Target, small ribosomal subunit protein uS7 from bacteria: MRGKQAKRKEQQRDVKFNSPLVARLISKVMQHGKKSTAQALVYSALDNASKKFKLESDKFLEEVVAKVKPTLEVRSRRVGGANYAVPVPVSTARQETLAIRWIVDYARKKGGQPFDKLLEAELVAAFNGEGDAMKKRADVEKMAEANKAFAHFRW

Starting design, a 68-residue minibinder: DIEKLIKMLKKLQKTLAEAEEMLEEAMRKPDDDDDSRETIELLEILIAQAEIMIRKTIFKLREAMADQ

The site lay mainly along a target helix running from Lys135 to Phe150, and continued onto Phe153 and Trp155 in the tail. Beside it were strands bearing Val74 to Ser76 and Asn83 to Ala85, and another helix bearing Lys109. The binder met this surface with two helices joined by an acidic loop. All structures and binding outcomes here were computed, and none was measured.

Each design was made from the best one so far, called the baseline, and compared with it. The starting design was the first baseline.

Design 1, L42P, came out behind in the prediction. Leu42, in the binder's second helix, had rested on Val74, Arg75 and Ser76 of the target, and with proline the complex could not be modelled with confidence. Proline lacks the backbone NH that a helix needs, so it may have distorted the helix as well as removing leucine's reach.

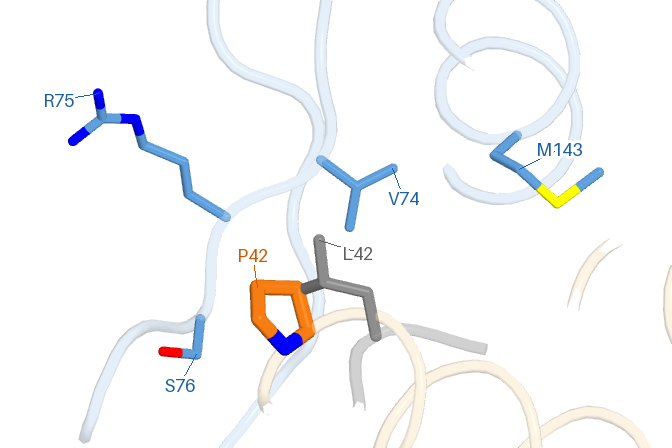
L42P near target Val74, Arg75, Ser76 and Met143, with the old side chain in gray, the new one in orange and target residues in blue. Only one of the repeated predictions is pictured each time, with dashes for its possible hydrogen bonds; only those that persist from model to model count as bonds in the text.

Design 2, M8I, left computed binding about the same. Met8, in the binder's first helix, lay against target Phe153, and isoleucine reached Trp155 as well. Either hydrophobic side chain seemed to suit these aromatic rings, and the baseline kept methionine.

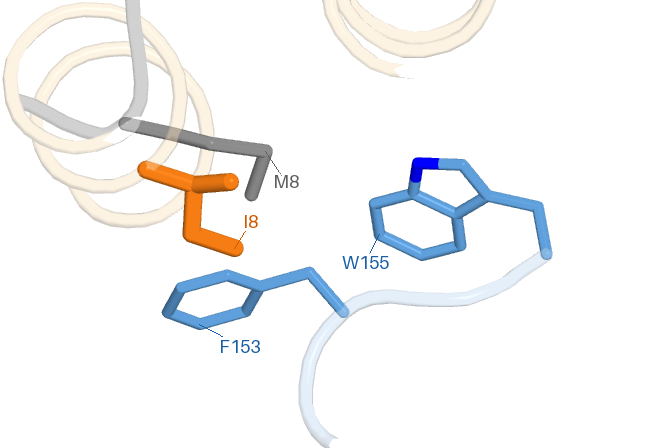
M8I beside target Phe153 and Trp155.

Design 3 combined M8F and K56F and finished level with the baseline in the prediction. Phe8 touched the target's Phe153 and Trp155, while Phe56, in the second helix, leaned on Trp155 as lysine had. Binder Leu5 also met Phe153, and binder Thr57 formed a hydrogen bond to Trp155. The added contacts brought no net benefit, perhaps because the target's tail was too mobile to reward them.

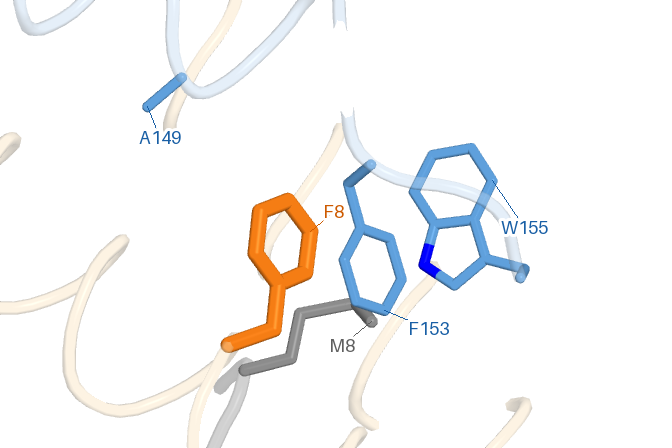
M8F with target Ala149, Phe153 and Trp155.

With K56R, design 4 was predicted to bind about as tightly as the baseline. Arginine lay against target Trp155 just as lysine had. Both offer a long, positively charged side chain to the ring, which probably made them interchangeable here.

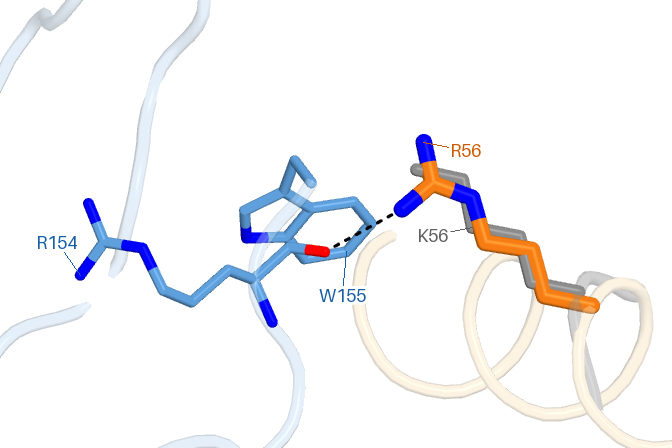
K56R near target Arg154 and Trp155.

Design 5, E18D with K60L, made no real difference to computed binding. In the first helix, Glu18 had only grazed target Lys142, whereas Asp18 sat against it and formed a salt bridge. In the second, Lys60 had brushed target Trp155, and leucine found no lasting contact. A salt bridge exposed to water often adds little, though the two mutations could also have offset each other.

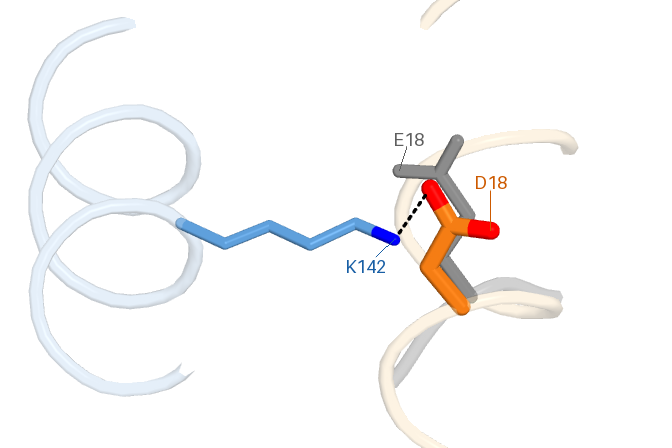
E18D beside target Lys142.

Computed binding went down in design 6, which carried T15S and I45E. Thr15, in the first helix, had sat on target Ala146 and Phe150, and Ile45, in the second, had covered target Asn83, Tyr84 and Ala85. The new complex had no reliable modelled arrangement. Serine removed a methyl group and glutamate put a charge where a hydrophobic side chain had fitted, so either could have been responsible.

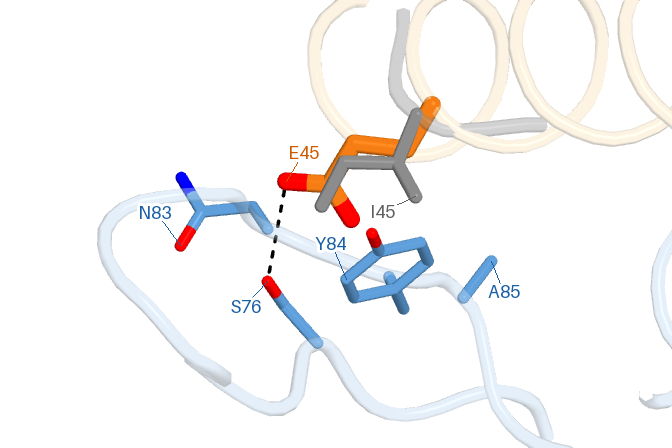
I45E with target Ser76, Asn83, Tyr84 and Ala85.

Design 7, L46M, was predicted to bind more tightly and became the baseline. Leu46, midway along the second helix, had contacted target Met143, Ala146, Asn147 and Phe150. Methionine kept these except for Ala146, and the binder's Leu42 now reached Met143 too. The gain therefore seemed to come from fit, with an unbranched, flexible side chain letting the neighbouring hydrophobic residues settle together.

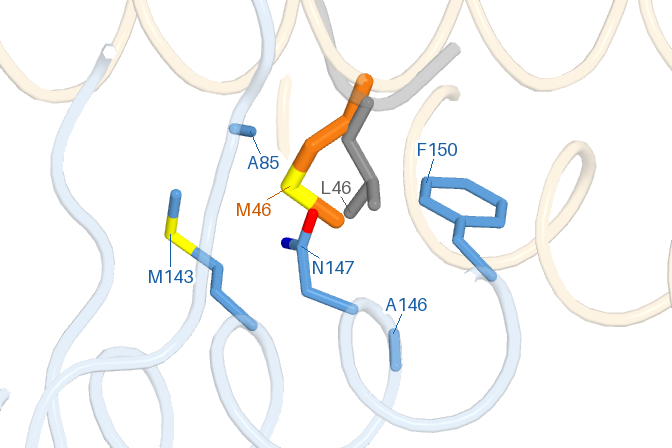
L46M among target Ala85, Met143, Ala146, Asn147 and Phe150.

Design 8 added L12Y and L43F and fell far behind in the prediction. Leu12, in the first helix, had nestled against target Phe150 and Phe153, and Leu43, in the second, against target Met143. No dependable model of the complex emerged. Both mutations replaced leucine with a larger, rigid ring, so crowding was plausible, although its source could not be narrowed to one position.

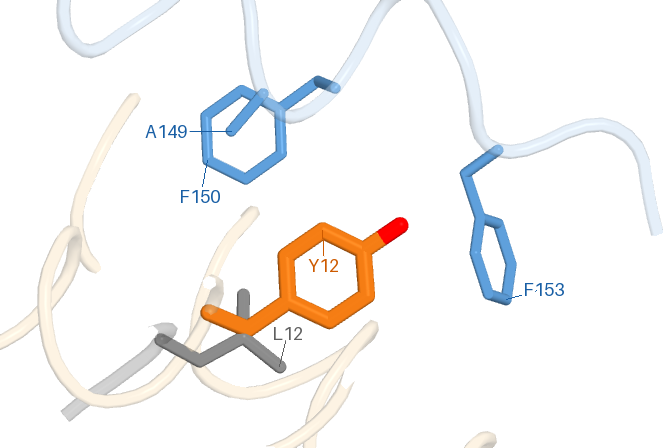
L12Y near target Ala149, Phe150 and Phe153.

Design 9, M22F plus Q49S, was predicted to bind much more weakly. Met22, in the first helix, had spanned target Asp139, Lys142 and Met143, and phenylalanine lost Lys142. Gln49, in the second helix, had lain on target Tyr84 and hydrogen-bonded to the backbone of Ala85, but serine only skimmed that strand, apparently too short to make the bond. Binder Met46 picked up Ala85, while Leu12 lost target Phe153 and Leu42 lost target Met143. Both mutations may have contributed.

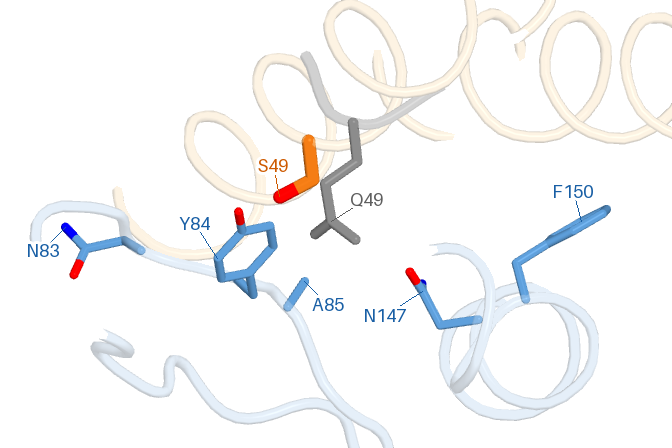
Q49S with target Asn83, Tyr84, Ala85, Asn147 and Phe150.

In design 10, M22F was paired with M46Q, and computed binding dropped sharply. The two binder methionines had both touched target Met143, with Met46 also reaching Asn147 and Phe150. Without them, the binder's placement was uncertain. Glutamine is about as long as methionine, but its amide would be costly to bury against hydrophobic residues. Phe22 had now appeared in two much weaker predictions, though never alone.

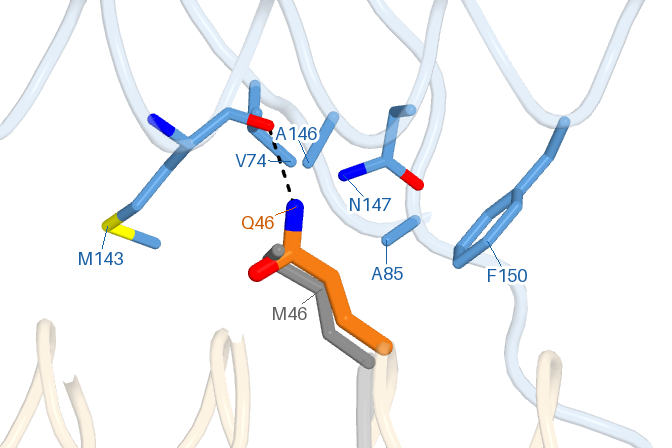
M46Q among target Val74, Ala85, Met143, Ala146, Asn147 and Phe150.

The prediction hardly moved for design 11, S36N. Ser36, near the start of the second helix, had made only glancing contact with target Lys109, and asparagine made none that persisted. Exchanging small polar residues at this edge of the site seemed to matter little.

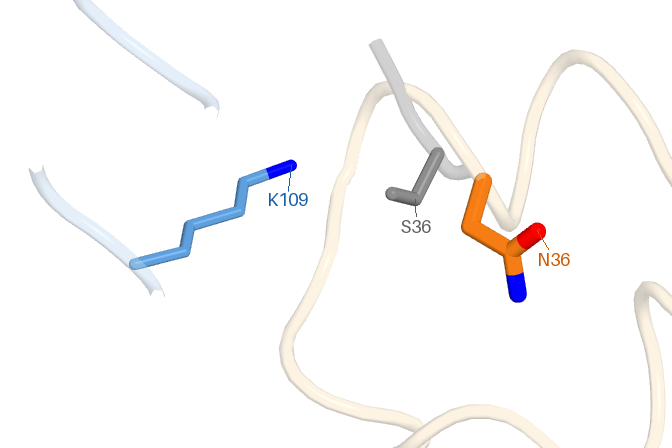
S36N near target Lys109.

Design 12 carried I45M and M53F, came out ahead in the prediction and replaced the baseline. Where Ile45 had covered target Asn83, Tyr84 and Ala85, methionine lay on Ser76 and Asn83. Further along the second helix, Met53 had been touching target Phe150 and Phe153, and phenylalanine added Trp155. Binder Thr15 also gained target Ala149, and Met46 gained Ala146. A ring among the target's aromatic residues was a plausible source of the improvement, but neither mutation was tested separately.

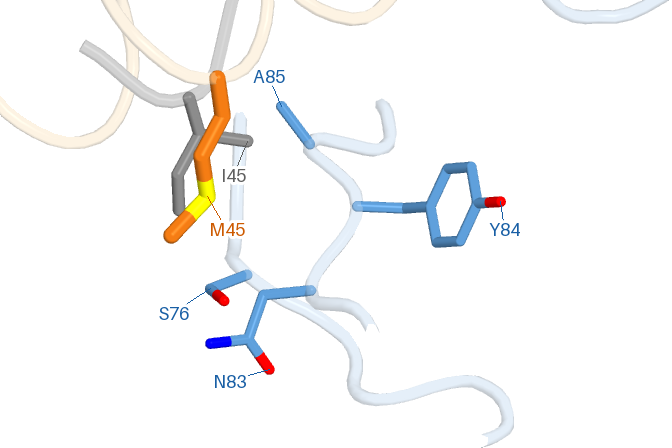
I45M with target Ser76, Asn83, Tyr84 and Ala85.

For design 13, T15Y with D35Q, predicted binding was far weaker. Thr15 had fitted against target Ala146, Ala149 and Phe150. Tyrosine gave up Ala149 and reached Asn147, forming a hydrogen bond there. At the start of the second helix, Gln35 traded aspartate's salt bridge with target Lys136 for hydrogen bonds to Trp102 and Asp105. Binder Met46 lost Ala146 and Phe150, and Lys11 lost Ala149, suggesting that the large ring displaced its neighbours. The missing salt bridge may also have counted.

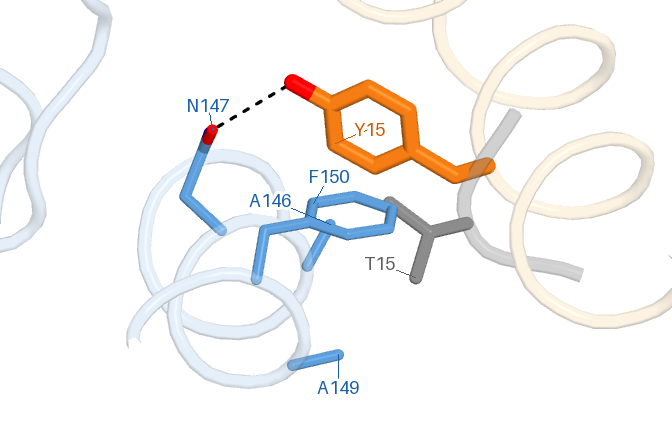
T15Y against target Ala146, Asn147, Ala149 and Phe150.

Design 14, L43M and K60F, also trailed the baseline by a wide margin in the prediction. Met43 touched target Met143 as leucine had, and position 60 had no stable contact before or after. Elsewhere, binder Glu18 gained Lys142 and Asp35 hydrogen-bonded to Tyr106, while Thr15, Met22 and Leu42 lost Ala149, Lys142 and Ser76 respectively. The contacts at the mutated positions did not explain so large a loss.

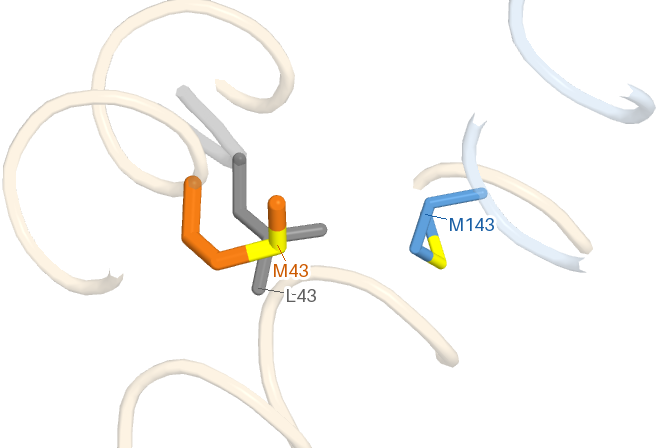
L43M beside target Met143.

M22V and K56G, in design 15, brought computed binding down steeply. Val22 still met target Asp139 and Lys142 but fell short of Met143. Lys56 had no regular target contact in this baseline, and neither did glycine. Binder Met46 shifted from target Ala146 toward Val74, and Thr15 lost Ala149. The shorter valine may have left a gap, and glycine may have loosened the second helix even without touching the target.

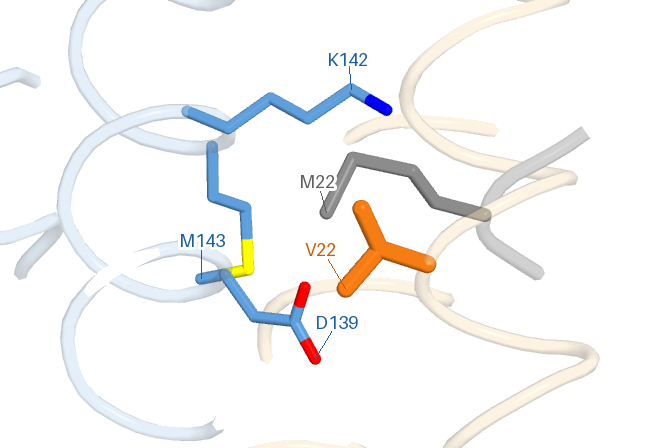
M22V with target Asp139, Lys142 and Met143.

Design 16, L42F with M46S, came out far behind in the prediction. Leu42 had bridged target Val74, Arg75, Ser76 and Met143, and Met46 had filled the space by Met143, Ala146, Asn147 and Phe150. The model gave no trustworthy placement for the mutant. Serine probably left a cavity that a ring one helical turn away could not fill, and that ring may itself have crowded the strand.

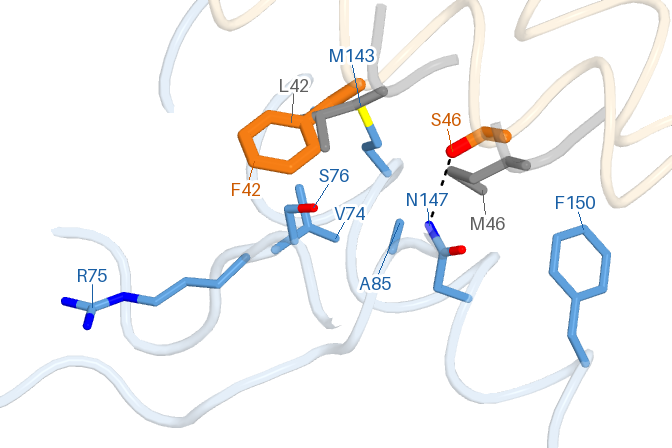
L42F and M46S with target Val74, Arg75, Ser76, Ala85, Met143, Asn147 and Phe150.

Computed binding went up with E18T and T39M, making design 17 the baseline. Glu18 had scarcely reached target Ala146, while threonine sat against both Lys142 and Ala146. Early in the second helix, Met39 exchanged threonine's hydrogen bond to target Lys136 for packing along Lys136, Asp139, Val140 and Met143. Binder Thr15 gained a hydrogen bond to the Ala146 backbone, though it and Lys11 lost Ala149. Binder Asp35 formed a salt bridge with target Arg101, at the price of lying near the like-charged Asp105. Broader nonpolar coverage of the target helix likely helped, but the credit belonged to the pair.

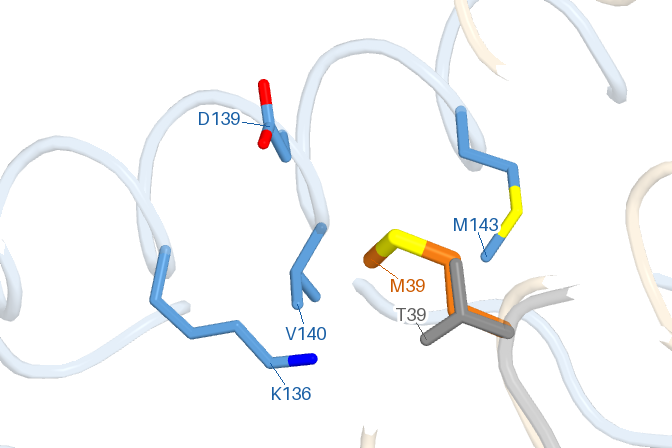
T39M along target Lys136, Asp139, Val140 and Met143.

Design 18, T15H, was predicted to bind far more weakly. Histidine touched target Ala146, Ala149 and Phe150 but lacked threonine's hydrogen bond to the Ala146 backbone. Binder Thr18 lost Ala146, Met39 lost Val140 and Gln49 lost Phe150, although Lys56 regained Trp155. This single mutation suggested that a ring was too bulky so close to the target helix, consistent with the earlier tyrosine design.

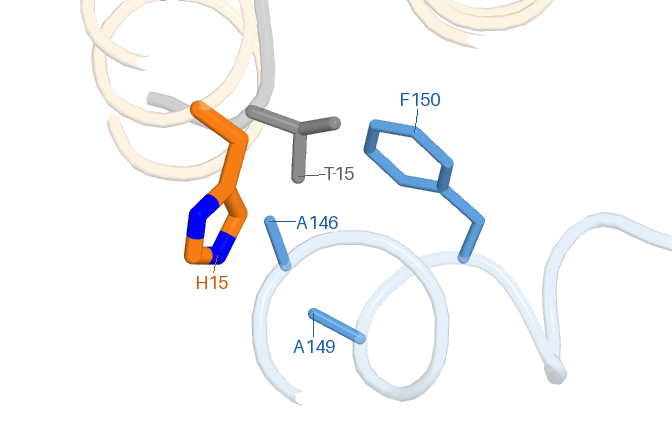
T15H against target Ala146, Ala149 and Phe150.

Design 19, I52D, left the prediction essentially unchanged, and the baseline stayed. Neither isoleucine nor aspartate at this second-helix position held a contact with the target, which probably explained why a new charge was tolerated.

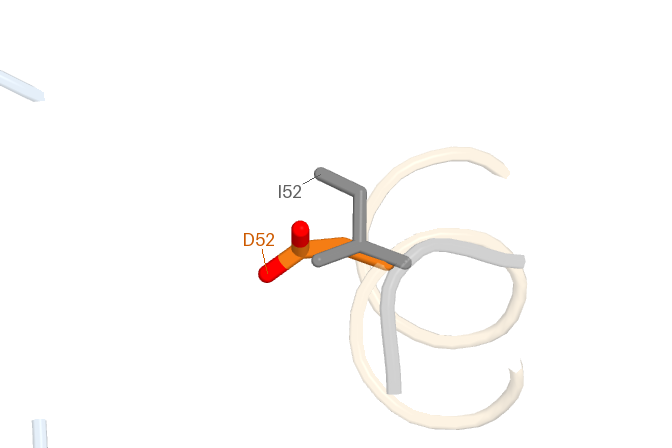
I52D, with no target residue close enough to be drawn.

The best design overall was design 17, carrying E18T, T39M, I45M, L46M and M53F. It was predicted to bind much more tightly than the starting design, and its interface was modelled with confidence.

Final sequence: DIEKLIKMLKKLQKTLATAEEMLEEAMRKPDDDDDSREMIELLEMMIAQAEIFIRKTIFKLREAMADQ

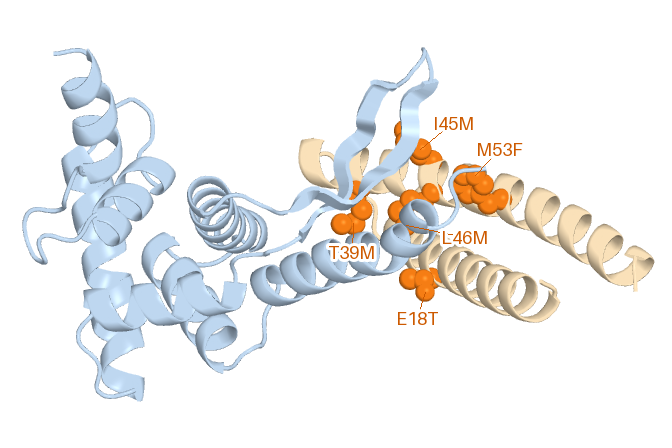
The final complex, with the target in pale blue, the binder in pale orange and side chains that differ from the start as orange spheres.

For this target, the predictions favored close hydrophobic packing along the helix from Met143 to Phe150. Binder Met22, Met39, Leu42, Leu43 and Met46 surrounded target Met143, while Leu12, Met46, Ala50 and Phe53 gathered around Phe150. Methionine at 46 was the only gain traced to a single mutation. Methionine at 39 with threonine at 18, and methionine at 45 with phenylalanine at 53, were favored as pairs. Position 15 appeared to need a compact side chain, best served among those tried by threonine, which both packed and bonded to the target backbone.

The best model also kept binder Gln49 bonded to the backbone of target Ala85. Acidic binder residues faced the basic rim, with Glu25 at Lys135, Asp31 and Asp33 at Lys109, and Asp35 at Arg101, although none of these was tested alone. Binder positions 8, 36, 52 and 56 tolerated some substitution, and extra contacts from position 8 to the target's tail earned no predicted gain.

The clearest things to avoid were proline at 42 and histidine at 15. With less certainty, since they came in paired mutations, the predictions also disfavored rings at 12, 22, 42 and 43, tyrosine at 15, shorter side chains at 15, 22 and 49, polar or charged ones at 45 and 46, methionine at 43, and glycine within the second helix.